# Tuning a minibinder against a YbjN domain protein

The target was a YbjN domain-containing protein from Oxalobacteraceae, possibly a single domain of the full protein, and the starting design was a minibinder of 79 residues.

Target sequence: MDANLFTQSETNGLQMRDVSLFDDGSGGSCTLHVQTSPFQAQVVFFFDDPSLSAFVEQLKGLENTLEGQARLGNTYEDPYIRFVGNGMGHVIVDGVLQVSGDHMQRLEFEFRTDQTALGPFIQGLLEVAESNKL

Starting design: GKTETFEQDGLRFQLNMLGPKTANLVAQDIKDPENEIVLLVKLVDGKLDFVSEKMKQVFNEFVKDPASAEIIIEILKAN

A model of the two together, with the target as the first chain:
């Protein structure tokens, strides 16, 4: 199951693909795709802070109030993704993608969208959560 | 999607149609284009309906001329 942030721009977007939640409710994983011209990246993304449901509630709050933020990542470090509202309907999407191994790869990104992109993304996350019930 | 644009009272408006009676509304200060709002708007019972009270407050604070709202209503009626 996928959750997609479409920005109506071929140069910017974010997709969480093949989202899988851990059985113990501690977090999950996905293949994260980010397009942020001139870059694009695909990484395995693990997340456990906050819970997916709490992240969804943060996104709903941002959609409803146009302010605040929603962040999905882990407790201590990068990587993460973040959505920040400005109170006027704009949403800044930013984050850090990181792959560790023999050689470190790191992408710090930022792009702008608006609150109308949030509804479909939230709905995708809700469908992922529903499909992962045990 | 279909896009309708107009200017009124020093603001430039753009409605990007998302479906029947529903649009993404951009309102931008012509003299300061970075000063803009982006709201989801619907037409319900002949009136503009915003997703939340906050969106309605943001619209009312930014869009002062009631003629602007009437033009938005007529655009939404036509779709």
């Amino acid at each position: 199951m996928d959750a997609n942030l479409f920005t109506q721009s071929e140069t910017n977007g974010l997709q969480m693909r093949d989202v899988s939640l851990f059985d113990d409710g501690s977090g999950g994983s996905c293949t994260l795709h980010v397009q942020t011209s001139p870059f694009q990246a695909q990484v395995v993304f693990f997340f456990d802070d906050p819970s997916l449901s709490a992240f969804v509630e943060q996104l709903k709050g941002l959609e409803n109030t146009l302010e605040g933020q929603a962040r999905l990542g882990n407790t201590y470090e990068d990587p993460y993704i973040r959505f920040v509202g400005n109170g006027m309907g704009h949403v800044i999407v930013d984050g850090v993608l990181q792959v560790s191994g023999d050689h470190m790869q790191r992408l710090e990104f930022e792009f702008r969208t608006d609150q109308t992109a949030l509804g479909p993304f939230i709905q995708g996350l809700l469908e992922v959560a529903e499909s992962n019930k045990l | 999607g279909k896009t309708e644009t107009f200017e009124q009272d020093g603001l430039r408006f753009q409605l990007n149609m998302l479906g029947p009676k529903t649009a993404n509304l951009v309102a931008q200060d012509i003299k300061d284009p970075e000063n803009e709002i982006v709201l989801l708007v619907k037409l319900v019972d002949g009136k503009l309906d915003f997703v939340s009270e906050k969106m309605k407050q943001v619209f009312n604070e930014f869009v002062k001329d009631p003629a602007s709202a009437e033009i938005i209503i007529e655009i939404l009626k036509a779709n």

Every structure and outcome described here was computed, and none was measured at the bench.

The starting design met the target mainly through its fourth strand and first helix. Along that strand, E36 hydrogen-bonded to target H90 and formed a salt bridge with target R112, I37 rested on target M88, V38 paired backbone to backbone with the same methionine, and L40 lay against target T116. From the third strand, binder N24 also reached T116.

In a binder loop, S52 hydrogen-bonded to the backbone of target N64. In the helix, K54 touched target T65 and formed a salt bridge with target E67, M55 lay against target L66 and Q115, and F62 met target M88.

Each mutant below carried one change to the binder and was compared with the incumbent, the best design up to that point.

## 1. V38Y

Binder V38, in the fourth strand, shared a backbone hydrogen bond with target M88 and nestled against target G89 and D114. It was replaced with tyrosine.

The modelled interaction got weaker, and the mutant could not be placed reliably on the target. Backbone pairing holds two chains close together, so there was probably too little room for a large ring.

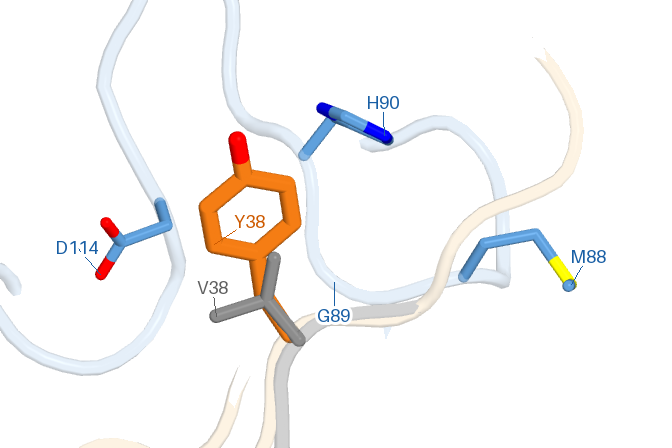
The V38Y change beside target M88, G89, H90 and D114, with the old side chain in gray, the new one in orange and target residues in blue. Throughout, dashed lines are the polar contacts of just the one model drawn; the discussion ignores those that don't recur across predictions.

## 2. V38A

The same valine, lying against target G89 and D114, was shortened to alanine.

This change was predicted to diminish binding, and again no trustworthy arrangement emerged. Alanine fills less space and is less inclined to form strands. With both a larger and a smaller residue faring worse, the site seemed to suit valine's size and branched shape.

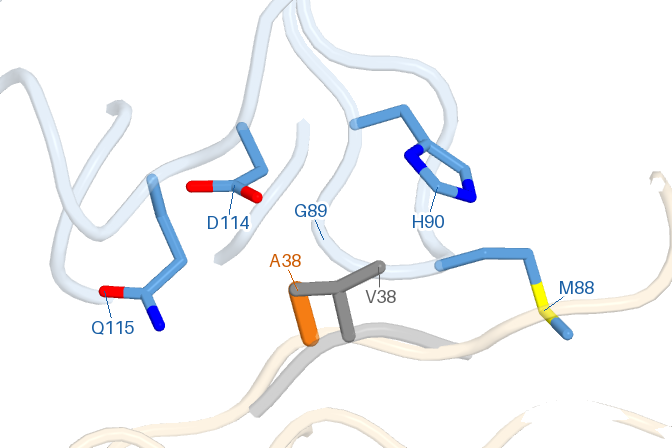
V38A with target M88, G89, H90, D114 and Q115.

## 3. F62D

In the binder's first helix, F62 leaned on target M88. This mutant put aspartate there.

Predicted binding fell, and the binder's position became uncertain. A short, charged side chain is a poor partner for methionine, and it probably could not replace the nonpolar surface of the ring.

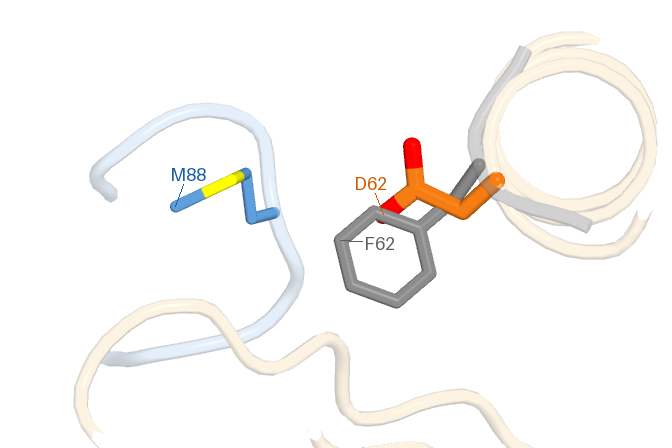
F62D and target M88.

## 4. L40N

Binder L40, in the fourth strand, rested against target T116. It became asparagine, which is similar in size but polar.

The modelled interaction stayed about as strong, and the starting design remained the incumbent. N40 made a hydrogen bond to target Q115, while binder N24 lost its hydrogen bond to T116. The gain and the losses may have roughly cancelled.

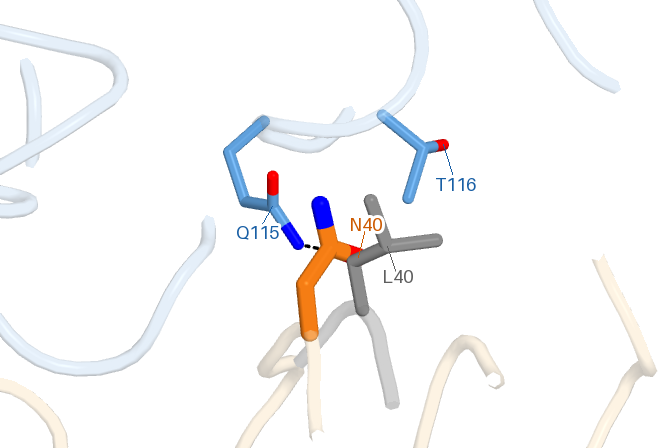
L40N near target Q115 and T116.

## 5. I37L

Binder I37, also in the fourth strand, touched target M88. Changing it to leucine moved the side chain's branch point one carbon outward.

The modelled interaction got stronger, and this mutant became the incumbent. L37 still touched M88, but its neighbors gained contacts: E36 and L40 made backbone hydrogen bonds to target H90 and Q115, respectively, and L39 met target L66. Binder K54 lost its salt bridge with target E67. Leucine's shape probably let the whole strand settle more closely, outweighing the lost charge pair.

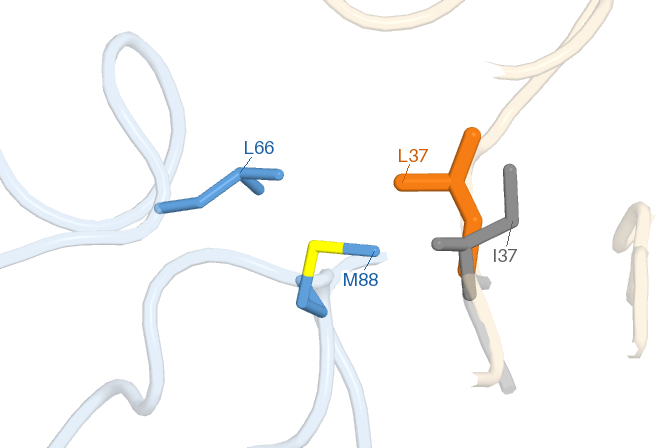
I37L with target L66 and M88.

## 6. E36L

In the incumbent, binder E36 lay against target H90 and hydrogen-bonded to it through both side chain and backbone. Leucine took its place.

Predicted binding dropped sharply, leaving no dependable model of the complex. Leucine's side chain cannot form hydrogen bonds, which suggested that the polar link to the histidine helped anchor this end of the strand.

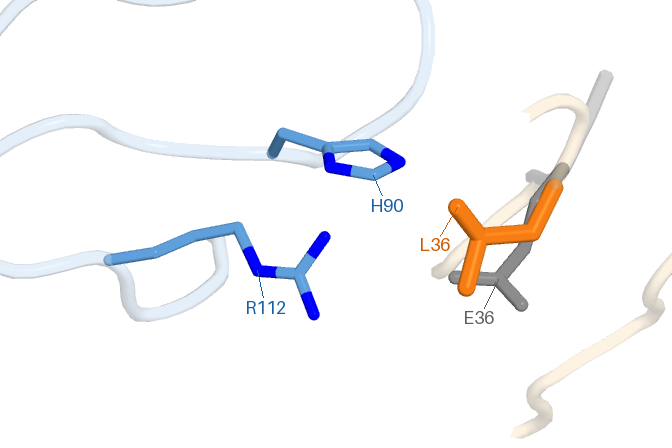
E36L beside target H90 and R112.

## 7. L18G

Binder L18, in the second strand, only grazed target Q8 and T116. The change to glycine removed its side chain.

The result was a weaker modelled interaction. G18 made no lasting contact with the target. Binder V58 gained contact with target L66, but N24 lost its hydrogen bonds to target D114 and T116, and L40 lost its backbone bond to target Q115. The leucine may have supported nearby interface residues, and flexible glycine tends to loosen a sheet.

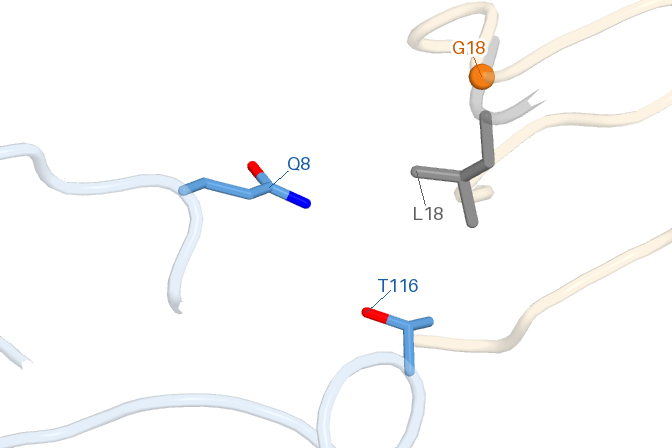
L18G with target Q8 and T116.

## 8. V51Y

From a binder loop, V51 pressed against target E63 and N64. It was enlarged to tyrosine.

Binding was predicted to diminish. Y51 found no stable contact with the target, the backbone bond from binder L40 to target Q115 disappeared, and binder M55 left target T65. The ring probably did not fit where valine had sat and disturbed the surrounding interface.

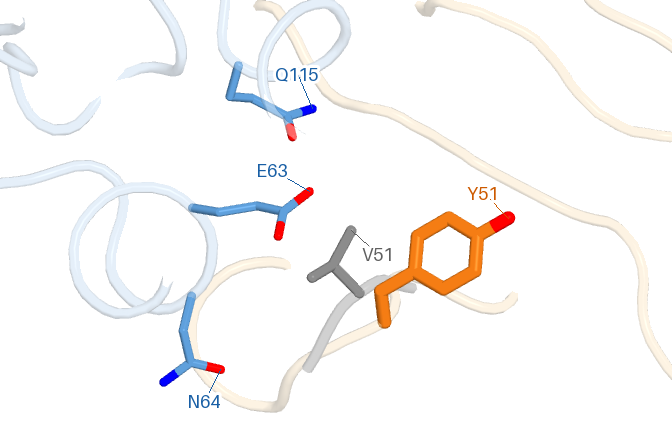
V51Y near target E63, N64 and Q115.

## 9. F62H

Binder F62, the helix residue resting on target M88, was changed to histidine, a smaller and more polar ring.

The modelled interaction weakened. H62 still touched M88, but binder L40 lost its backbone bond to target Q115, and binder M55 lost contact with target T65. Taken with F62D, this suggested that the methionine was best covered by a large hydrophobic side chain.

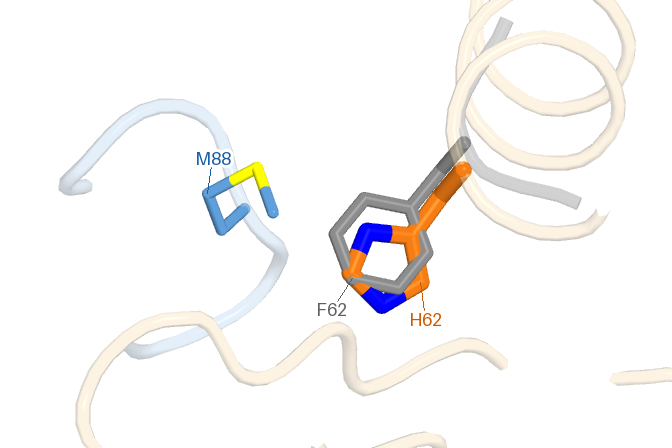
F62H and target M88.

## 10. N24R

Binder N24, in the third strand, hydrogen-bonded to target D114 and T116 and also lay against the threonine. This mutant substituted arginine.

The change was predicted to boost binding greatly, and the mutant, which retained I37L, became the incumbent. R24 formed a salt bridge with D114 and stretched along target Q8, D114 and T116. Arginine probably suited the site twice over, with a positive tip to complement the aspartate and a long stem to cover more surface.

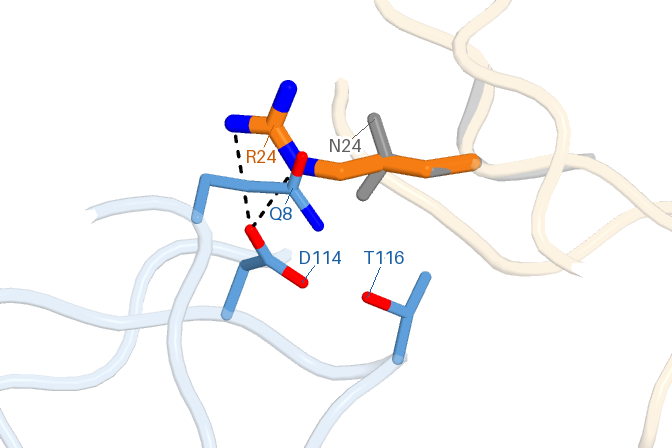
N24R with target Q8, D114 and T116.

## 11. K31N

Binder K31 sat in a loop and had no persistent contact with the target. It was exchanged for asparagine.

Predicted binding was essentially unchanged, so the incumbent stayed. N31 did not engage the target either, although binder K54 lost contact with target T65. Swapping polar residues away from the interface probably mattered little.

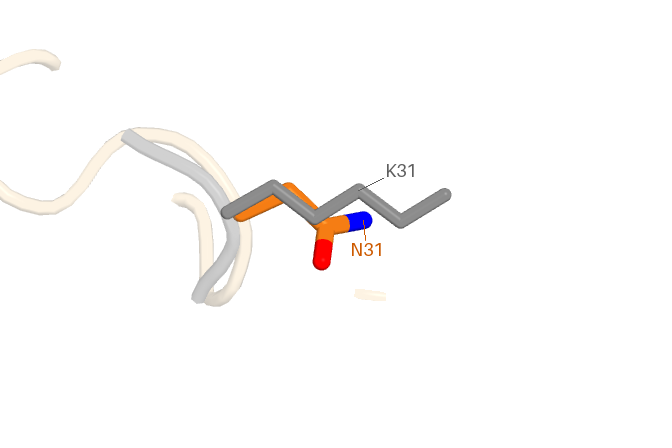
K31N, with no target residue close enough to be drawn.

## 12. E36L

The change from glutamate to leucine was repeated, now in a binder carrying R24. Binder E36 still lay against target H90 and made both kinds of hydrogen bond to it.

Once more the modelled interaction got much weaker. This time the contacts could be read: L36 kept the backbone bond and still touched H90, but the side-chain hydrogen bond was gone, and binder V38 lost contact with target G89 and H90. Touching the histidine was apparently not enough without a polar partner for it.

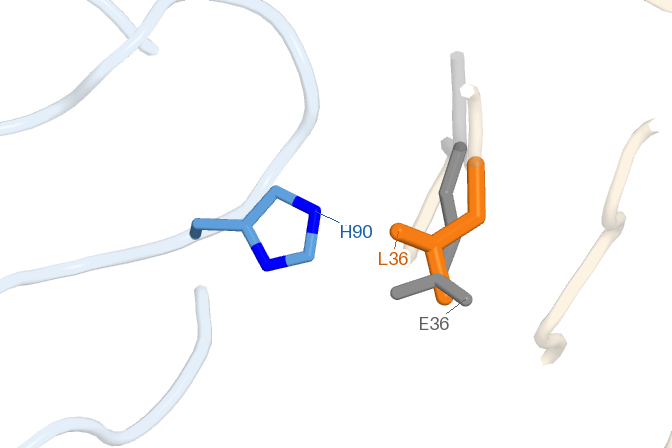
E36L beside target H90.

## 13. L40T

Binder L40 made a backbone hydrogen bond to target Q115 and rested on target T116. It was changed to threonine.

A large loss of binding was predicted. T40 hydrogen-bonded to Q115 but lacked leucine's backbone bond and its contact with T116. Binder M55 and V58 gained contacts with target Q115 and L66, respectively, while M55 left target T65 and V38 left target G89 and H90. Since asparagine had been tolerated in the starting design, polarity alone was an unlikely cause. Threonine's branching next to the backbone may have shifted the strand.

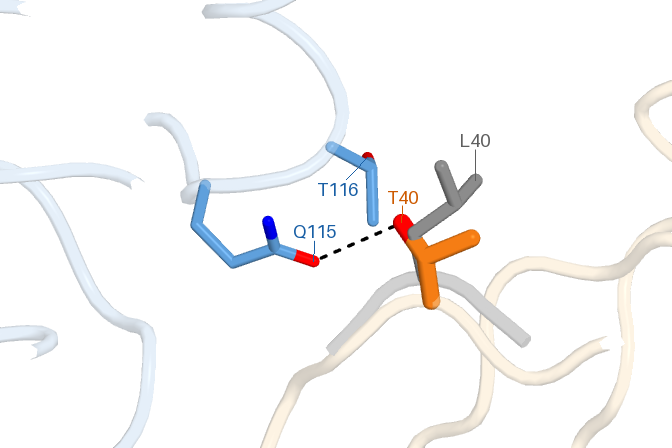
L40T near target Q115 and T116.

## 14. M55K

In the binder's first helix, M55 lay against target T65 and L66. Lysine, similarly long but charged, replaced it.

The modelled interaction was neither clearly stronger nor weaker, and the incumbent stood. K55 touched L66 but not T65. Binder V58 also reached L66, while V38 lost contact with target H90 and V51 with target E63. Lysine's hydrocarbon stem could probably stand in for methionine against the leucine.

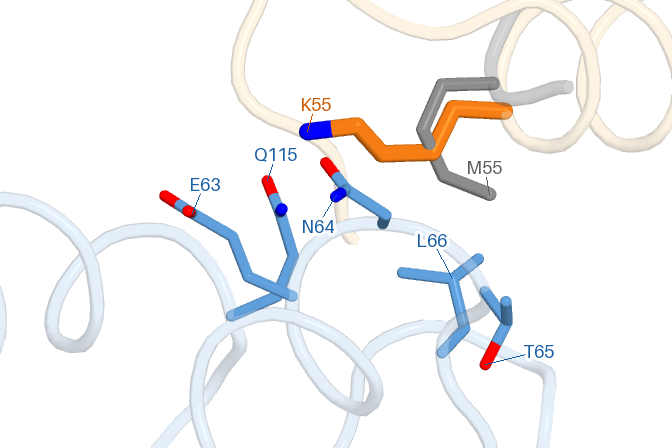
M55K with target E63, N64, T65, L66 and Q115.

## 15. L40Y

Binder L40, with its backbone bond to target Q115 and its side chain on target T116, was next changed to tyrosine.

This mutant was predicted to bind more weakly. Y40 preserved both interactions, and binder L18 gained contact with T116, so the contacts did not explain the decline. Across the substitutions at this position, only the one closest to leucine in size and shape had held level.

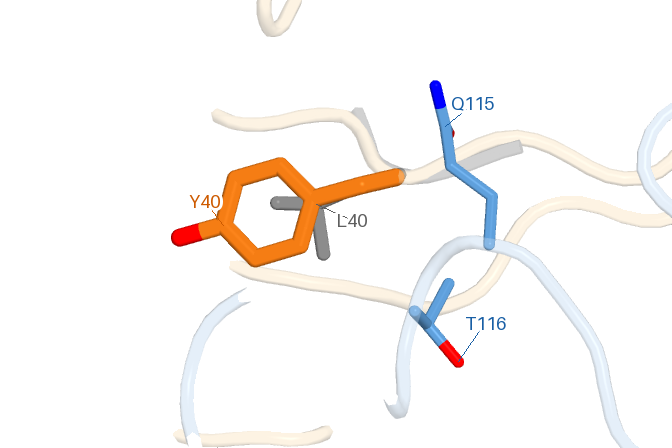
L40Y near target Q115 and T116.

## 16. L39Y

In the incumbent, binder L39 of the fourth strand only brushed target Q115 and T116. It was replaced with tyrosine.

The modelled interaction got far weaker. Y39 made the same faint contacts, but binder V38 lost contact with target H90, V51 with target E63, and S52 with the surface of target N64. The added bulk may have crowded the binder's own structure, displacing both the strand and the loop.

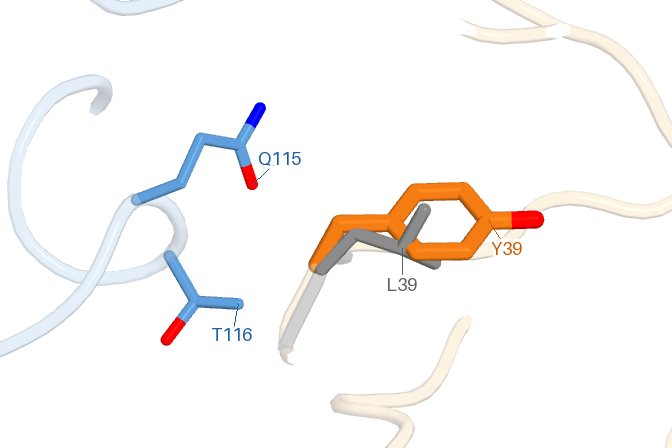
L39Y with target Q115 and T116.

## 17. M55T

Binder M55, resting on target T65 and L66, was changed to the shorter threonine.

This was predicted to boost binding, and the mutant became the incumbent. T55 kept contact with L66 but not T65. Binder L18 gained contact with target T116, V51 with target Q115, and V58 with target L66, while V38 lost contact with target G89. The V58 contact had also appeared with lysine, without benefit, so it was unlikely to be the whole reason. A shorter side chain may have let the neighboring loop move closer.

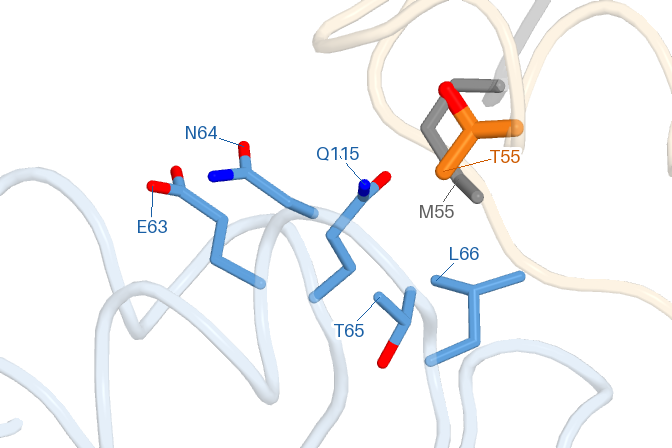
M55T with target E63, N64, T65, L66 and Q115.

## The resulting design

The best design overall combined I37L, N24R and M55T. Its modelled interaction was far stronger than that of the starting design, and its interface was predicted with confidence.

Final design: GKTETFEQDGLRFQLNMLGPKTARLVAQDIKDPENELVLLVKLVDGKLDFVSEKTKQVFNEFVKDPASAEIIIEILKAN

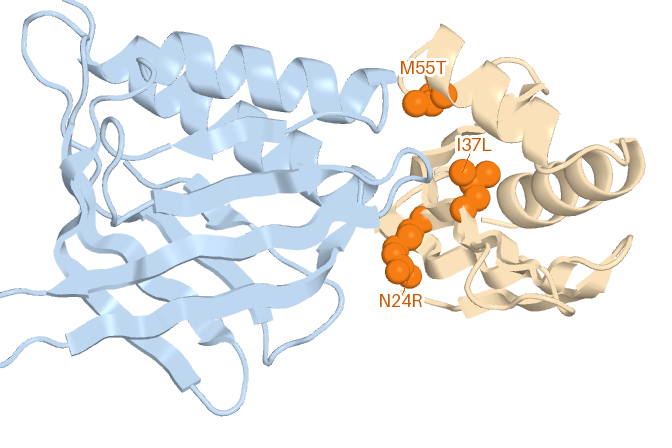
The whole final complex, with the target in pale blue, the binder in pale orange and the side chains that differ from the start as orange spheres.

## What this target wants from a binder

The predictions favored a binder strand held by backbone hydrogen bonds to target H90, M88 and Q115. Along it, they preferred glutamate at position 36 as a polar partner for H90, leucine at 37 against M88, compact valine at 38, and leucines at 39 and 40 against target L66 and T116.

Around that strand, the largest predicted gain came from arginine at binder position 24, whose positive charge met target D114. The models also favored hydrophobic phenylalanine at 62 over target M88, a short threonine at 55 beside target L66, valine at 51 near target E63, and leucine at 18 as likely support.

The predictions argued against tyrosine at binder positions 38, 39, 40 and 51, against trimming 18 to glycine or 38 to alanine, and against leucine at 36, threonine at 40 or polar residues at 62. Even positions that hardly touched the target, such as 18 and 39, mattered in the models, probably because they held the rest of the interface in place.